User: What surface does this 84-residue minibinder cover on its target, a thiol reductase thioredoxin from Burkholderiales?

Target: MPSLNSDKKSWWMLCLCAEWCNVCRALRPEFESLATDWPHIRFAWVDVEDEEALVGELEIETFPTLLIGDADEVRFLGPVQPRAQVLARLLAGLTSGDGVALDDSLALAALKAVIQSRG

Starting binder: GLTRAQVEEVGRAIAAALREKLGPDSVRALQVIRLDDDLFLIHIRYVNAEGRLKNPVIYAEDGRLELYSNDEDPAQIEVEVPAN

Modelled complex:
């Protein structure tokens, strides 16, 4: 769901991957299917090699890596077990208030760029 | 099973070990996220000896820790996990 409150930003879940990553290719259909269960969260698949301009200087050393947050804050940036149930549980934990905003300007810039491009 | 307080203590121990090895300003973030009743995720961001940001994720379940990484990063974190 996009936020119904004009004072709140919509959350995005980005999956950062590369085409050569077999684990990523296997995860992608599950990632896209998961989006239908979370209609108020925006999901985006980002190939870091094809979309270097969006990713900018953010370096991703492990695939798949999730970048989660909104236009103001990064809430998660890290590798993940490539299973939809883990992604769902992570979203549930983050949206219920666990965790804190991350001070990572490169990650925030990438998140903003994707939001602006896909939003 | 594990409580959030116990997992937070483990996370703080890992951060302390990183600071001792890499310097007091090396750790940039520490998050604990509950994934299930007895499963937590510890997310740490730190700057390694080469000045690069690293973002390991550690799963904590029943006193066991599993570092998840899909690469061969040599800057792995080793912290003794208390027995259950």
């Amino acid at each position: 769901m996009p936020s119904l409150n004009s004072d709140k930003k919509s959350w995005w879940m980005l999956c950062l991957c590369a085409e050569w990553c077999n684990v990523c290719r296997a995860l992608r259909p599950e990632f896209e299917s998961l989006a239908t269960d979370w209609p108020h969260i925006r999901f985006a698949w980002v190939d870091v090699e094809d979309e270097e301009a969006l990713v900018g200087e953010l370096e991703i050393e492990t695939f798949p890596t999730l970048l989660i947050g909104d236009a103001d804050e990064v809430r998660f940036l890290g590798p993940v077990q490539p299973r939809a149930q883990v992604l769902a549980r992570l979203l549930a934990g983050l949206t219920s208030g666990d965790g804190v905003a991350l001070d990572d300007s490169l990650a925030l810039a990438a998140l903003k760029a994707v939001i602006q491009s896909r939003g | 099973g594990l409580t959030r307080a116990q997992v937070e203590e483990v996370g703080r121990a890992i951060a302390a070990a990183l600071r001792e090895k890499l310097g007091p300003d090396s750790v940039r973030a520490l998050q604990v996220i509950r994934l299930d009743d007895d499963l937590f995720l510890i997310h740490i961001r730190y700057v390694n000896a080469e000045g690069r940001l690293k973002n390991p994720v550690i799963y904590a379940e029943d006193g066991r820790l599993e570092l998840y990484s899909n690469d061969e990063d040599p800057a792995q974190i080793e912290v003794e996990v208390p027995a259950n």

Reply: It covers the target's strand from R75 to P79 and a neighboring helix bearing R89, L90, G93 and L94. This largely hydrophobic patch is bordered by target loops carrying the acidic E59, E61, D98, D103 and D104. All structures and outcomes here are computed, not measured.

User: The starting binder is the current lead. Its Y68 lies against target P79, V80 and Q81 and hydrogen-bonds to the V80 backbone. What does Y68Q do?

Reply: Predicted binding is essentially unchanged. Glutamine touches the same residues without the hydrogen bond, which suggests that neither that bond nor the ring is essential.

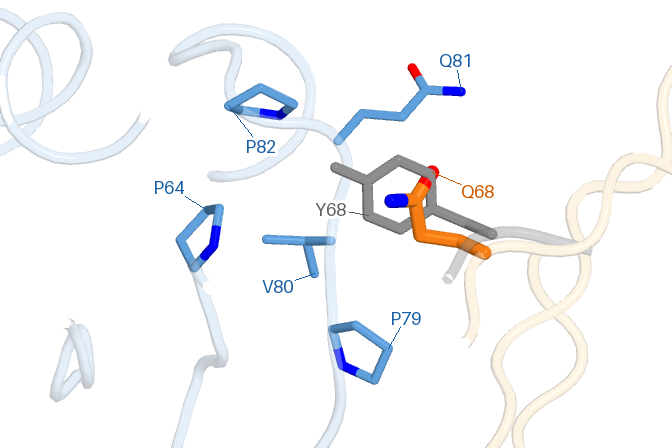
Y68Q beside target P79, V80 and Q81, with the old side chain gray, the new one orange and target residues blue. Each close-up shows one of several predicted models, with close polar atoms joined by dashes; the text follows the consensus of the predictions, so the two can differ.

User: What about A16E/F40W/N70D? Of these, only the loop residue N70 has steady contacts, touching target T62 and hydrogen-bonding to the F63 backbone.

Reply: The candidate comes out about level in the prediction. Aspartate still meets target T62 but loses the hydrogen bond, and the other new side chains make no lasting contact.

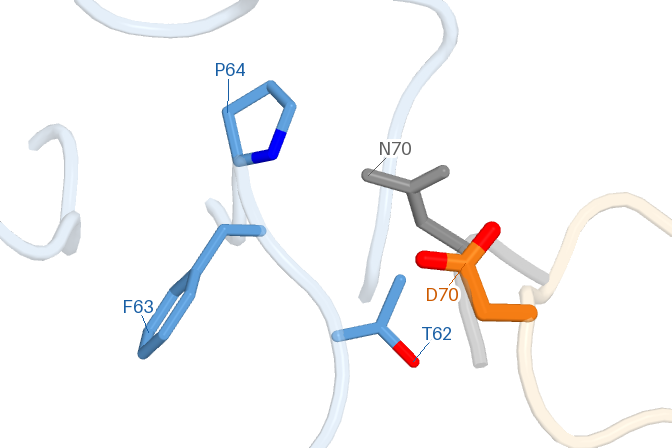
N70D near target T62, F63 and P64.

User: Binder L41 rests on target F76, while R52 forms salt bridges with target E59 and E61, and K54 with E61. How does L41W/R52Y/K54V fare?

Reply: It is expected to be a weaker binder. The complex is too uncertain to read contacts from. Crowding by tryptophan or the loss of positive charges facing the acidic loop could be responsible.

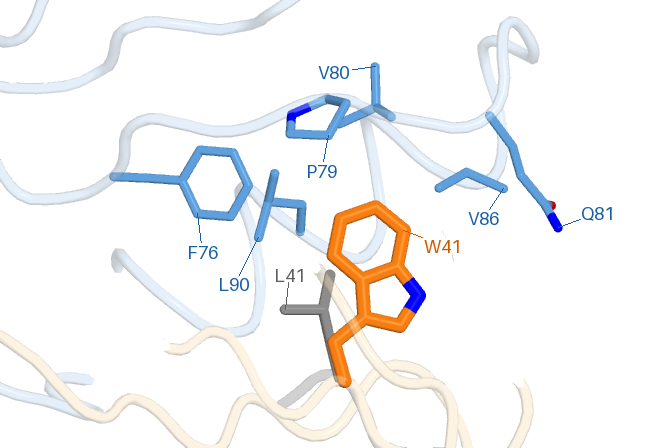
L41W with target F76, P79, V86 and L90.

User: L35, on the binder's first strand, sits against target R89 and L90. What happens with L35N?

Reply: This replacement is predicted to be harmful, and the binder has no dependable placement. A polar amide probably substitutes poorly for leucine against the nonpolar parts of those helix side chains.

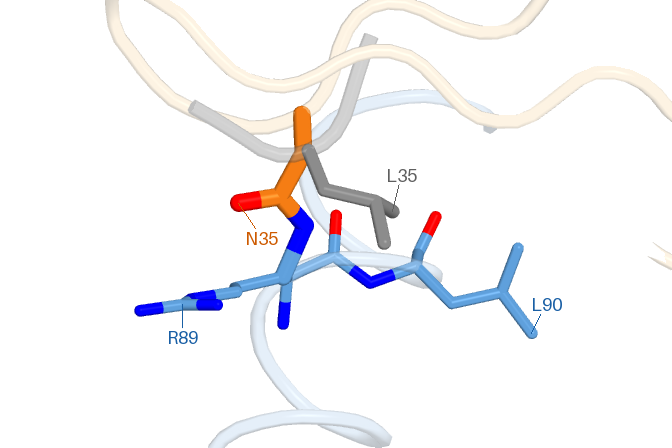
L35N beside target R89 and L90.

User: And Q31R/N70D/D71S? Binder Q31 hydrogen-bonds to the backbone of target R75 and V100, N70 meets target T62 and F63, and D71 lies near the like-charged target E61.

Reply: Predicted binding stays about the same. Arginine keeps both backbone bonds and serine removes the charge opposition, but binder positions 34, 68 and 70 lose hydrogen bonds. Gains and losses may cancel.

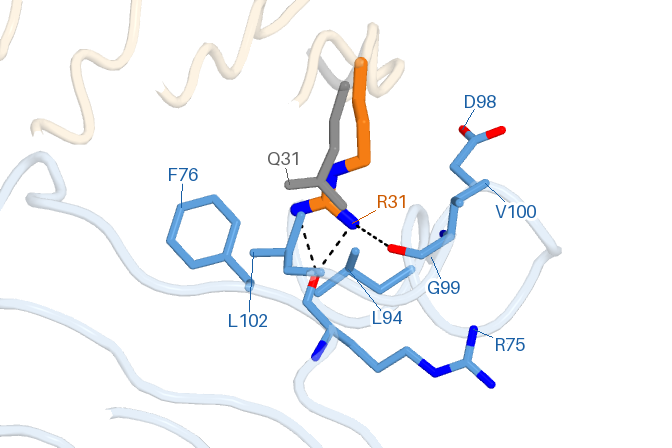
Q31R among target R75, V100 and L102.

User: How about L35F/R52M/Y59F? Binder L35 touches target R89 and L90, R52 pairs with target E59 and E61, and Y59 leans on target Q81.

Reply: It is inferior by the score, with no reliable binding arrangement. Phenylalanine may fit the helix poorly, or the missing charge may matter, but the effects cannot be separated.

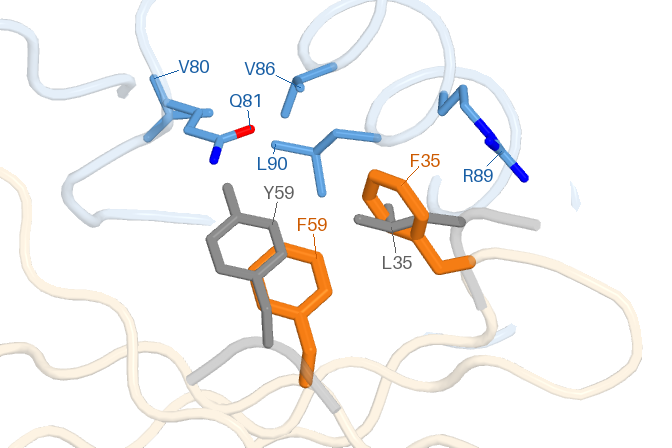
L35F and Y59F with target Q81, V86, R89 and L90.

User: R45, on the binder's second strand, touches target L102 and forms a salt bridge with target D104. What does R45Q do?

Reply: It comes out far ahead in the prediction and becomes the current lead. Glutamine hydrogen-bonds to target D104, binder R28 gains a salt bridge with target D103, and binder L53 now lies against D104. The shorter side chain plausibly lets this target loop settle against more of the binder, outweighing the original salt bridge.

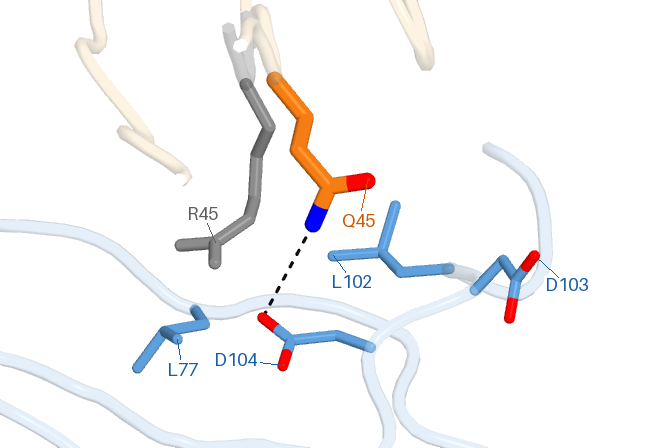
R45Q beside target L102, D103 and D104.

User: With R45Q in place, what about R4Y/R34N/L41V? Binder R4 forms a salt bridge with target D98, the R34 backbone hydrogen-bonds to that same residue, and L41 contacts target F76.

Reply: Predicted binding is reduced. Tyrosine finds no steady partner, asparagine only grazes target G93, and valine scarcely reaches target F76. Both the loosened hold on D98 and the thinner hydrophobic packing could contribute.

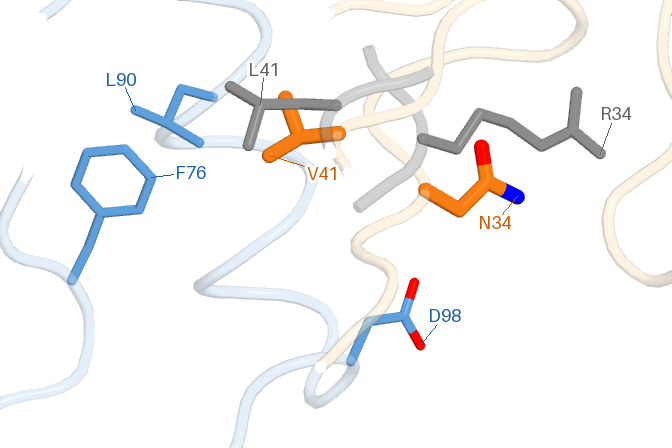
R34N and L41V with target F76, L90 and D98.

User: Binder N55 sits in a loop against target L77. How does N55V fare?

Reply: It is expected to be a much weaker binder. Valine still touches L77, but binder I33 loses target F76 and D98, and binder R34 loses its backbone bond. The local contact does not explain this; perhaps asparagine supports a loop shape that branched valine disfavors.

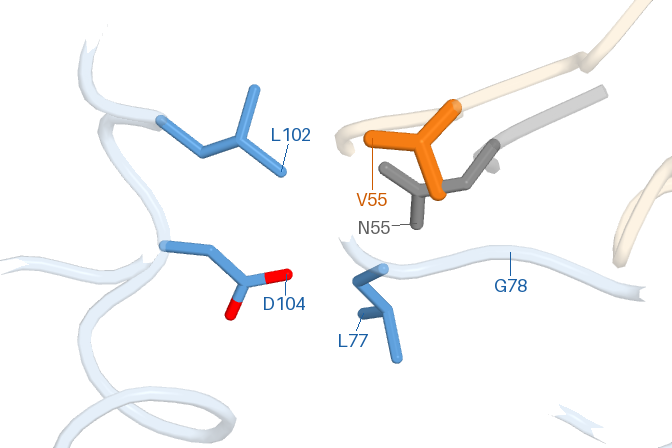
N55V near target L77 and G78.

User: What of Q31W/N55I/V57E? Binder Q31 bonds to the backbone of target R75 and V100, N55 touches target L77, and V57 meets target F76 and P79.

Reply: This candidate is far inferior by the score, and its position on the target is unresolved. Possible causes include a bulky ring replacing the hydrogen-bonding amide, another branched residue at 55, and a charge facing a nonpolar patch.

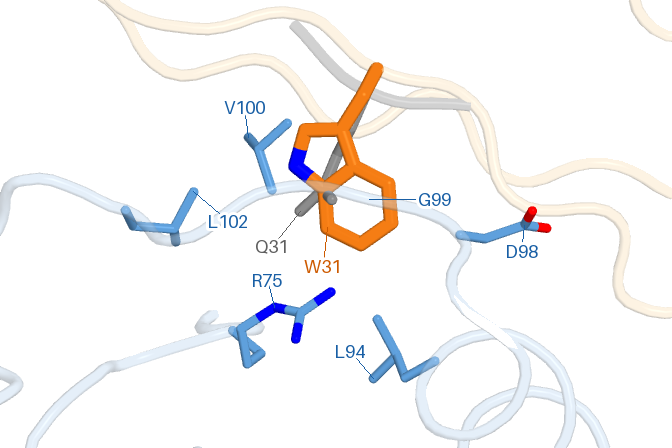
Q31W, laid onto the earlier design's pose, with target R75, G99, V100 and L102.

User: Binder I33 nestles among target F76, L90, G93, L94 and D98, while L41 touches target F76 and N55 target L77. What happens with I33V/L41Y/N55M?

Reply: It comes out far behind in the prediction. The binder shifts, leaving valine just brushing target R89 and G93, tyrosine on target F76 and L90, and methionine on target R75. Shrinking one central side chain while enlarging its neighbor may unseat the sheet, though N55M could also contribute.

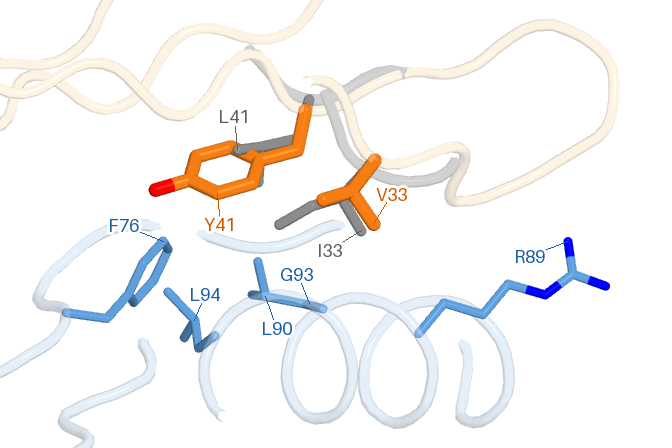
I33V and L41Y with target F76, R89, L90 and G93, the old binder laid onto the new pose.

User: And A17K/Y68Q/P74V? Binder A17 and P74 are helix residues without steady target contact, and Y68 now touches target P79 and Q81.

Reply: Predicted binding is greatly improved, and all three replacements join R45Q in the current lead. Glutamine lies along target P79, V80 and Q81 and hydrogen-bonds to the Q81 backbone. Binder V57 gains contact with target G78, and binder S69 with target P79. Y68Q alone is neutral in the starting binder, so it cannot simply take the credit; the other replacements may help indirectly by altering the binder's shape.

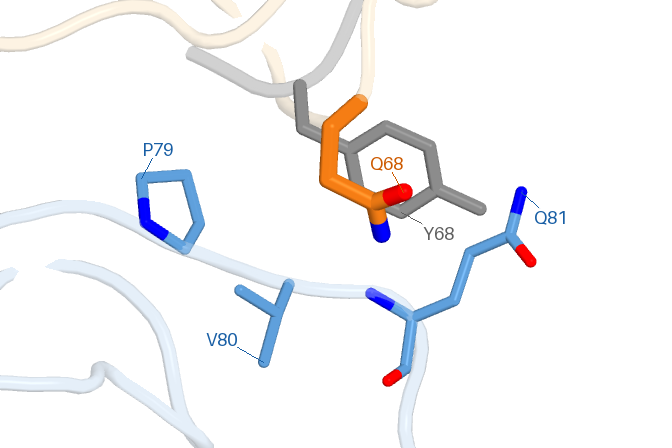
Y68Q against target P79, V80 and Q81.

User: From there, what does Q45V/R52K/Q68V do? Binder Q45 hydrogen-bonds to target D104, R52 pairs with target E59, and Q68 bonds to the backbone of target Q81.

Reply: The combination is predicted to be harmful. Lysine pairs with both target E59 and E61, but binder V45 only skims target L102, and V68 keeps just target P79 and V80. Losing the glutamines' hydrogen bonds is a likely cost.

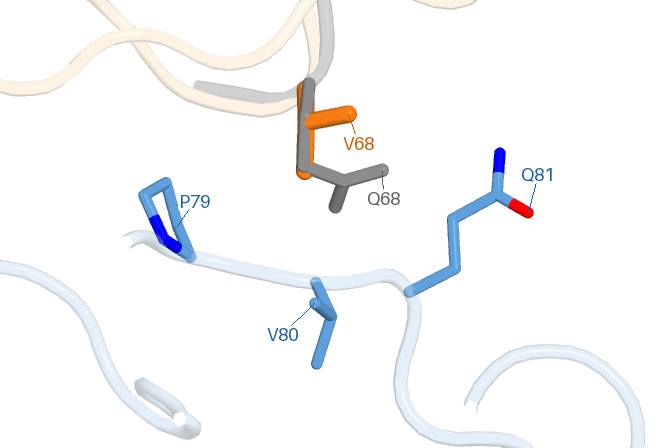
Q68V beside target P79, V80 and Q81.

User: What about R4G/A29K/E66L? Binder R4 pairs with target D98, while A29 and E66 lightly touch target L102 and Q81, respectively.

Reply: Predicted binding is sharply reduced. Lysine rests on L102 and leucine still hardly meets Q81, but target D98 loses its contacts with binder positions 4, 33 and 34. Glycine removes the charge and may loosen the first helix, although its effect is not isolated.

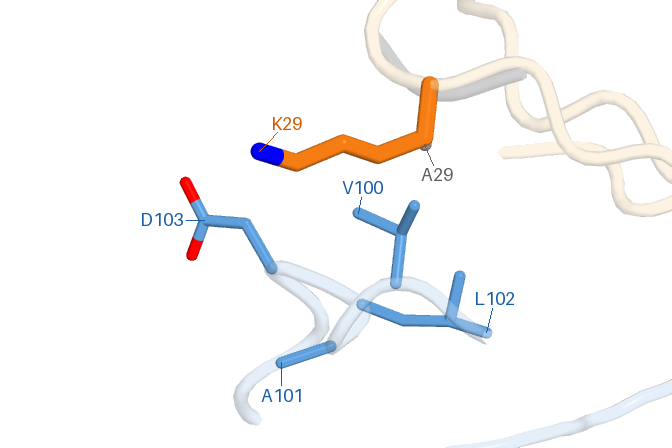
A29K near target V100, L102 and D103.

User: L53, on the binder's third strand, lies against target D104. How does L53V fare?

Reply: It is predicted to be harmless, without displacing the current lead. Valine makes no steady target contact, so the leucine's contact seems dispensable.

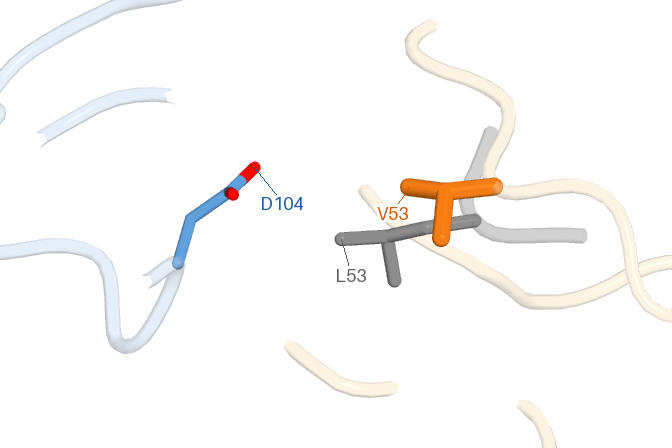
L53V with target D104.

User: And I33K/Q45K/R52K? Binder I33 sits among target F76, L90 and L94, Q45 bonds to target D104, and R52 pairs with target E59.

Reply: The candidate is expected to be a far weaker binder, and no trustworthy complex emerges. Burying lysine's charge in the hydrophobic patch is the likeliest problem, though restoring a long, positive side chain at 45 may add to it.

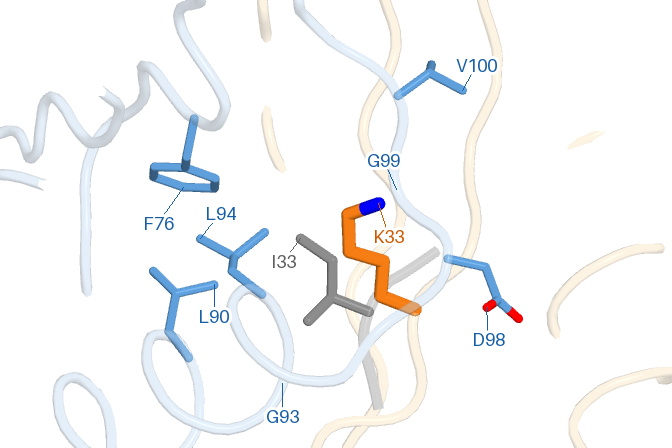
I33K among target F76, L90, G93 and L94.

User: What does I33M alone do at that site, between target F76 and the helix?

Reply: It comes out behind in the prediction. Methionine keeps most contacts but loses target G93, and binder R34 loses its backbone bond to target D98. Isoleucine's shape therefore appears to matter as well as its hydrophobicity.

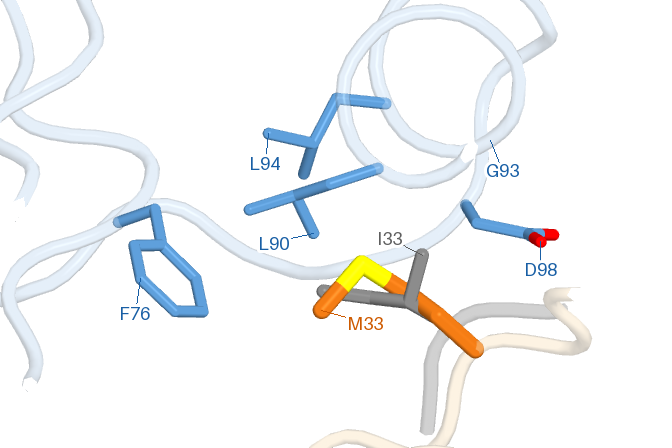
I33M among target F76, L90, G93, L94 and D98.

User: Binder H43, on the second strand, touches target F76 and L102 and hydrogen-bonds to the backbone of target L77. What about H43N?

Reply: It is about even by the score, and the current lead stays. Asparagine retains only the F76 contact, while binder Q31 picks up target L102, which may compensate.

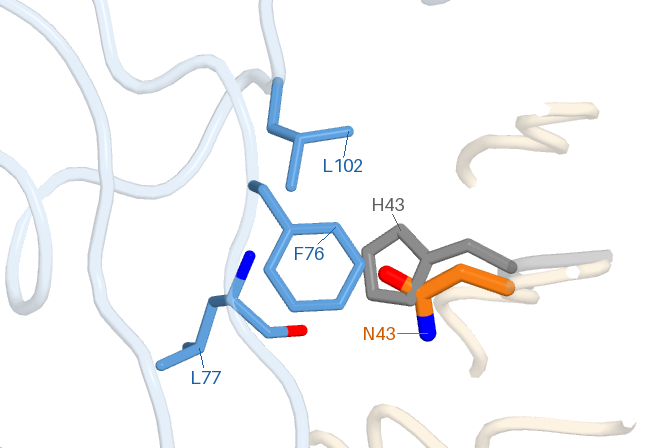
H43N beside target F76, L77 and L102.

User: How does R4M/L35P/Q45E fare? Binder R4 pairs with target D98, L35 contacts target R89 and L90, and Q45 bonds to target D104.

Reply: It is predicted to be very harmful. Methionine has no steady partner, proline keeps only target R89, and glutamate puts a negative charge beside target D104. The lost salt bridge, strand distortion by proline and charge repulsion could each contribute.

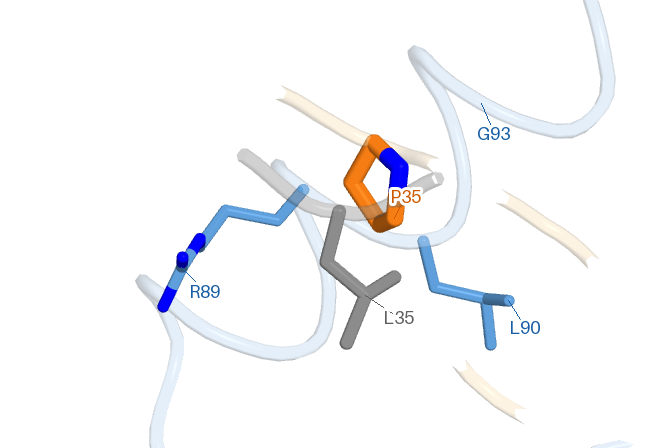
L35P near target R89, L90 and G93.

User: Which design ranks highest overall, and what does this target want from a binder?

Reply: The best is A17K/R45Q/Y68Q/P74V, far superior to the start by the score.

Its sequence: GLTRAQVEEVGRAIAAKLREKLGPDSVRALQVIRLDDDLFLIHIQYVNAEGRLKNPVIYAEDGRLELQSNDEDVAQIEVEVPAN

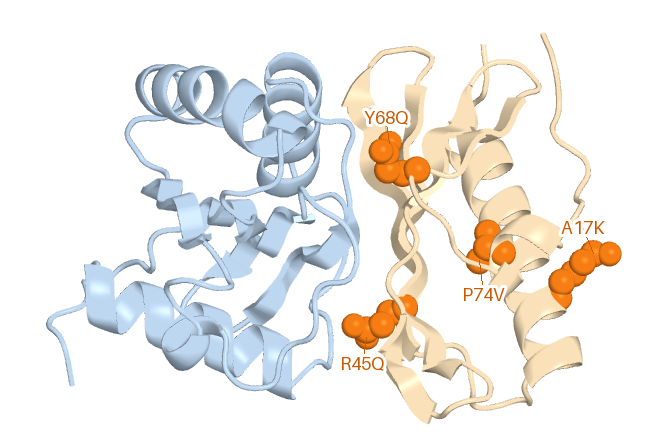
The whole final complex, with the target pale blue, the binder pale orange and side chains that differ from the start as orange spheres.

The predictions favor a closely fitted hydrophobic center, with binder I33, L35 and L41 covering target F76 and the adjoining helix. Single replacements support isoleucine at 33, leucine at 35 and asparagine at loop position 55. The case for L41, and for V57 on the target strand, rests on combined replacements.

Around that center, they favor neutral glutamine at binder position 45, facing target D104. The best design also has Q68 bonding to the backbone of target Q81, and positive R4, R52 and K54 facing target D98, E59 and E61, respectively, though their individual benefits are not established. Binder positions 43 and 53 tolerate the smaller residues tried.

The predictions argue against polar or reshaped side chains in the hydrophobic center, valine at 55 and arginine at 45. Less directly, they disfavor proline in the first strand, an acid beside target D104 and giving up the contacts with target D98.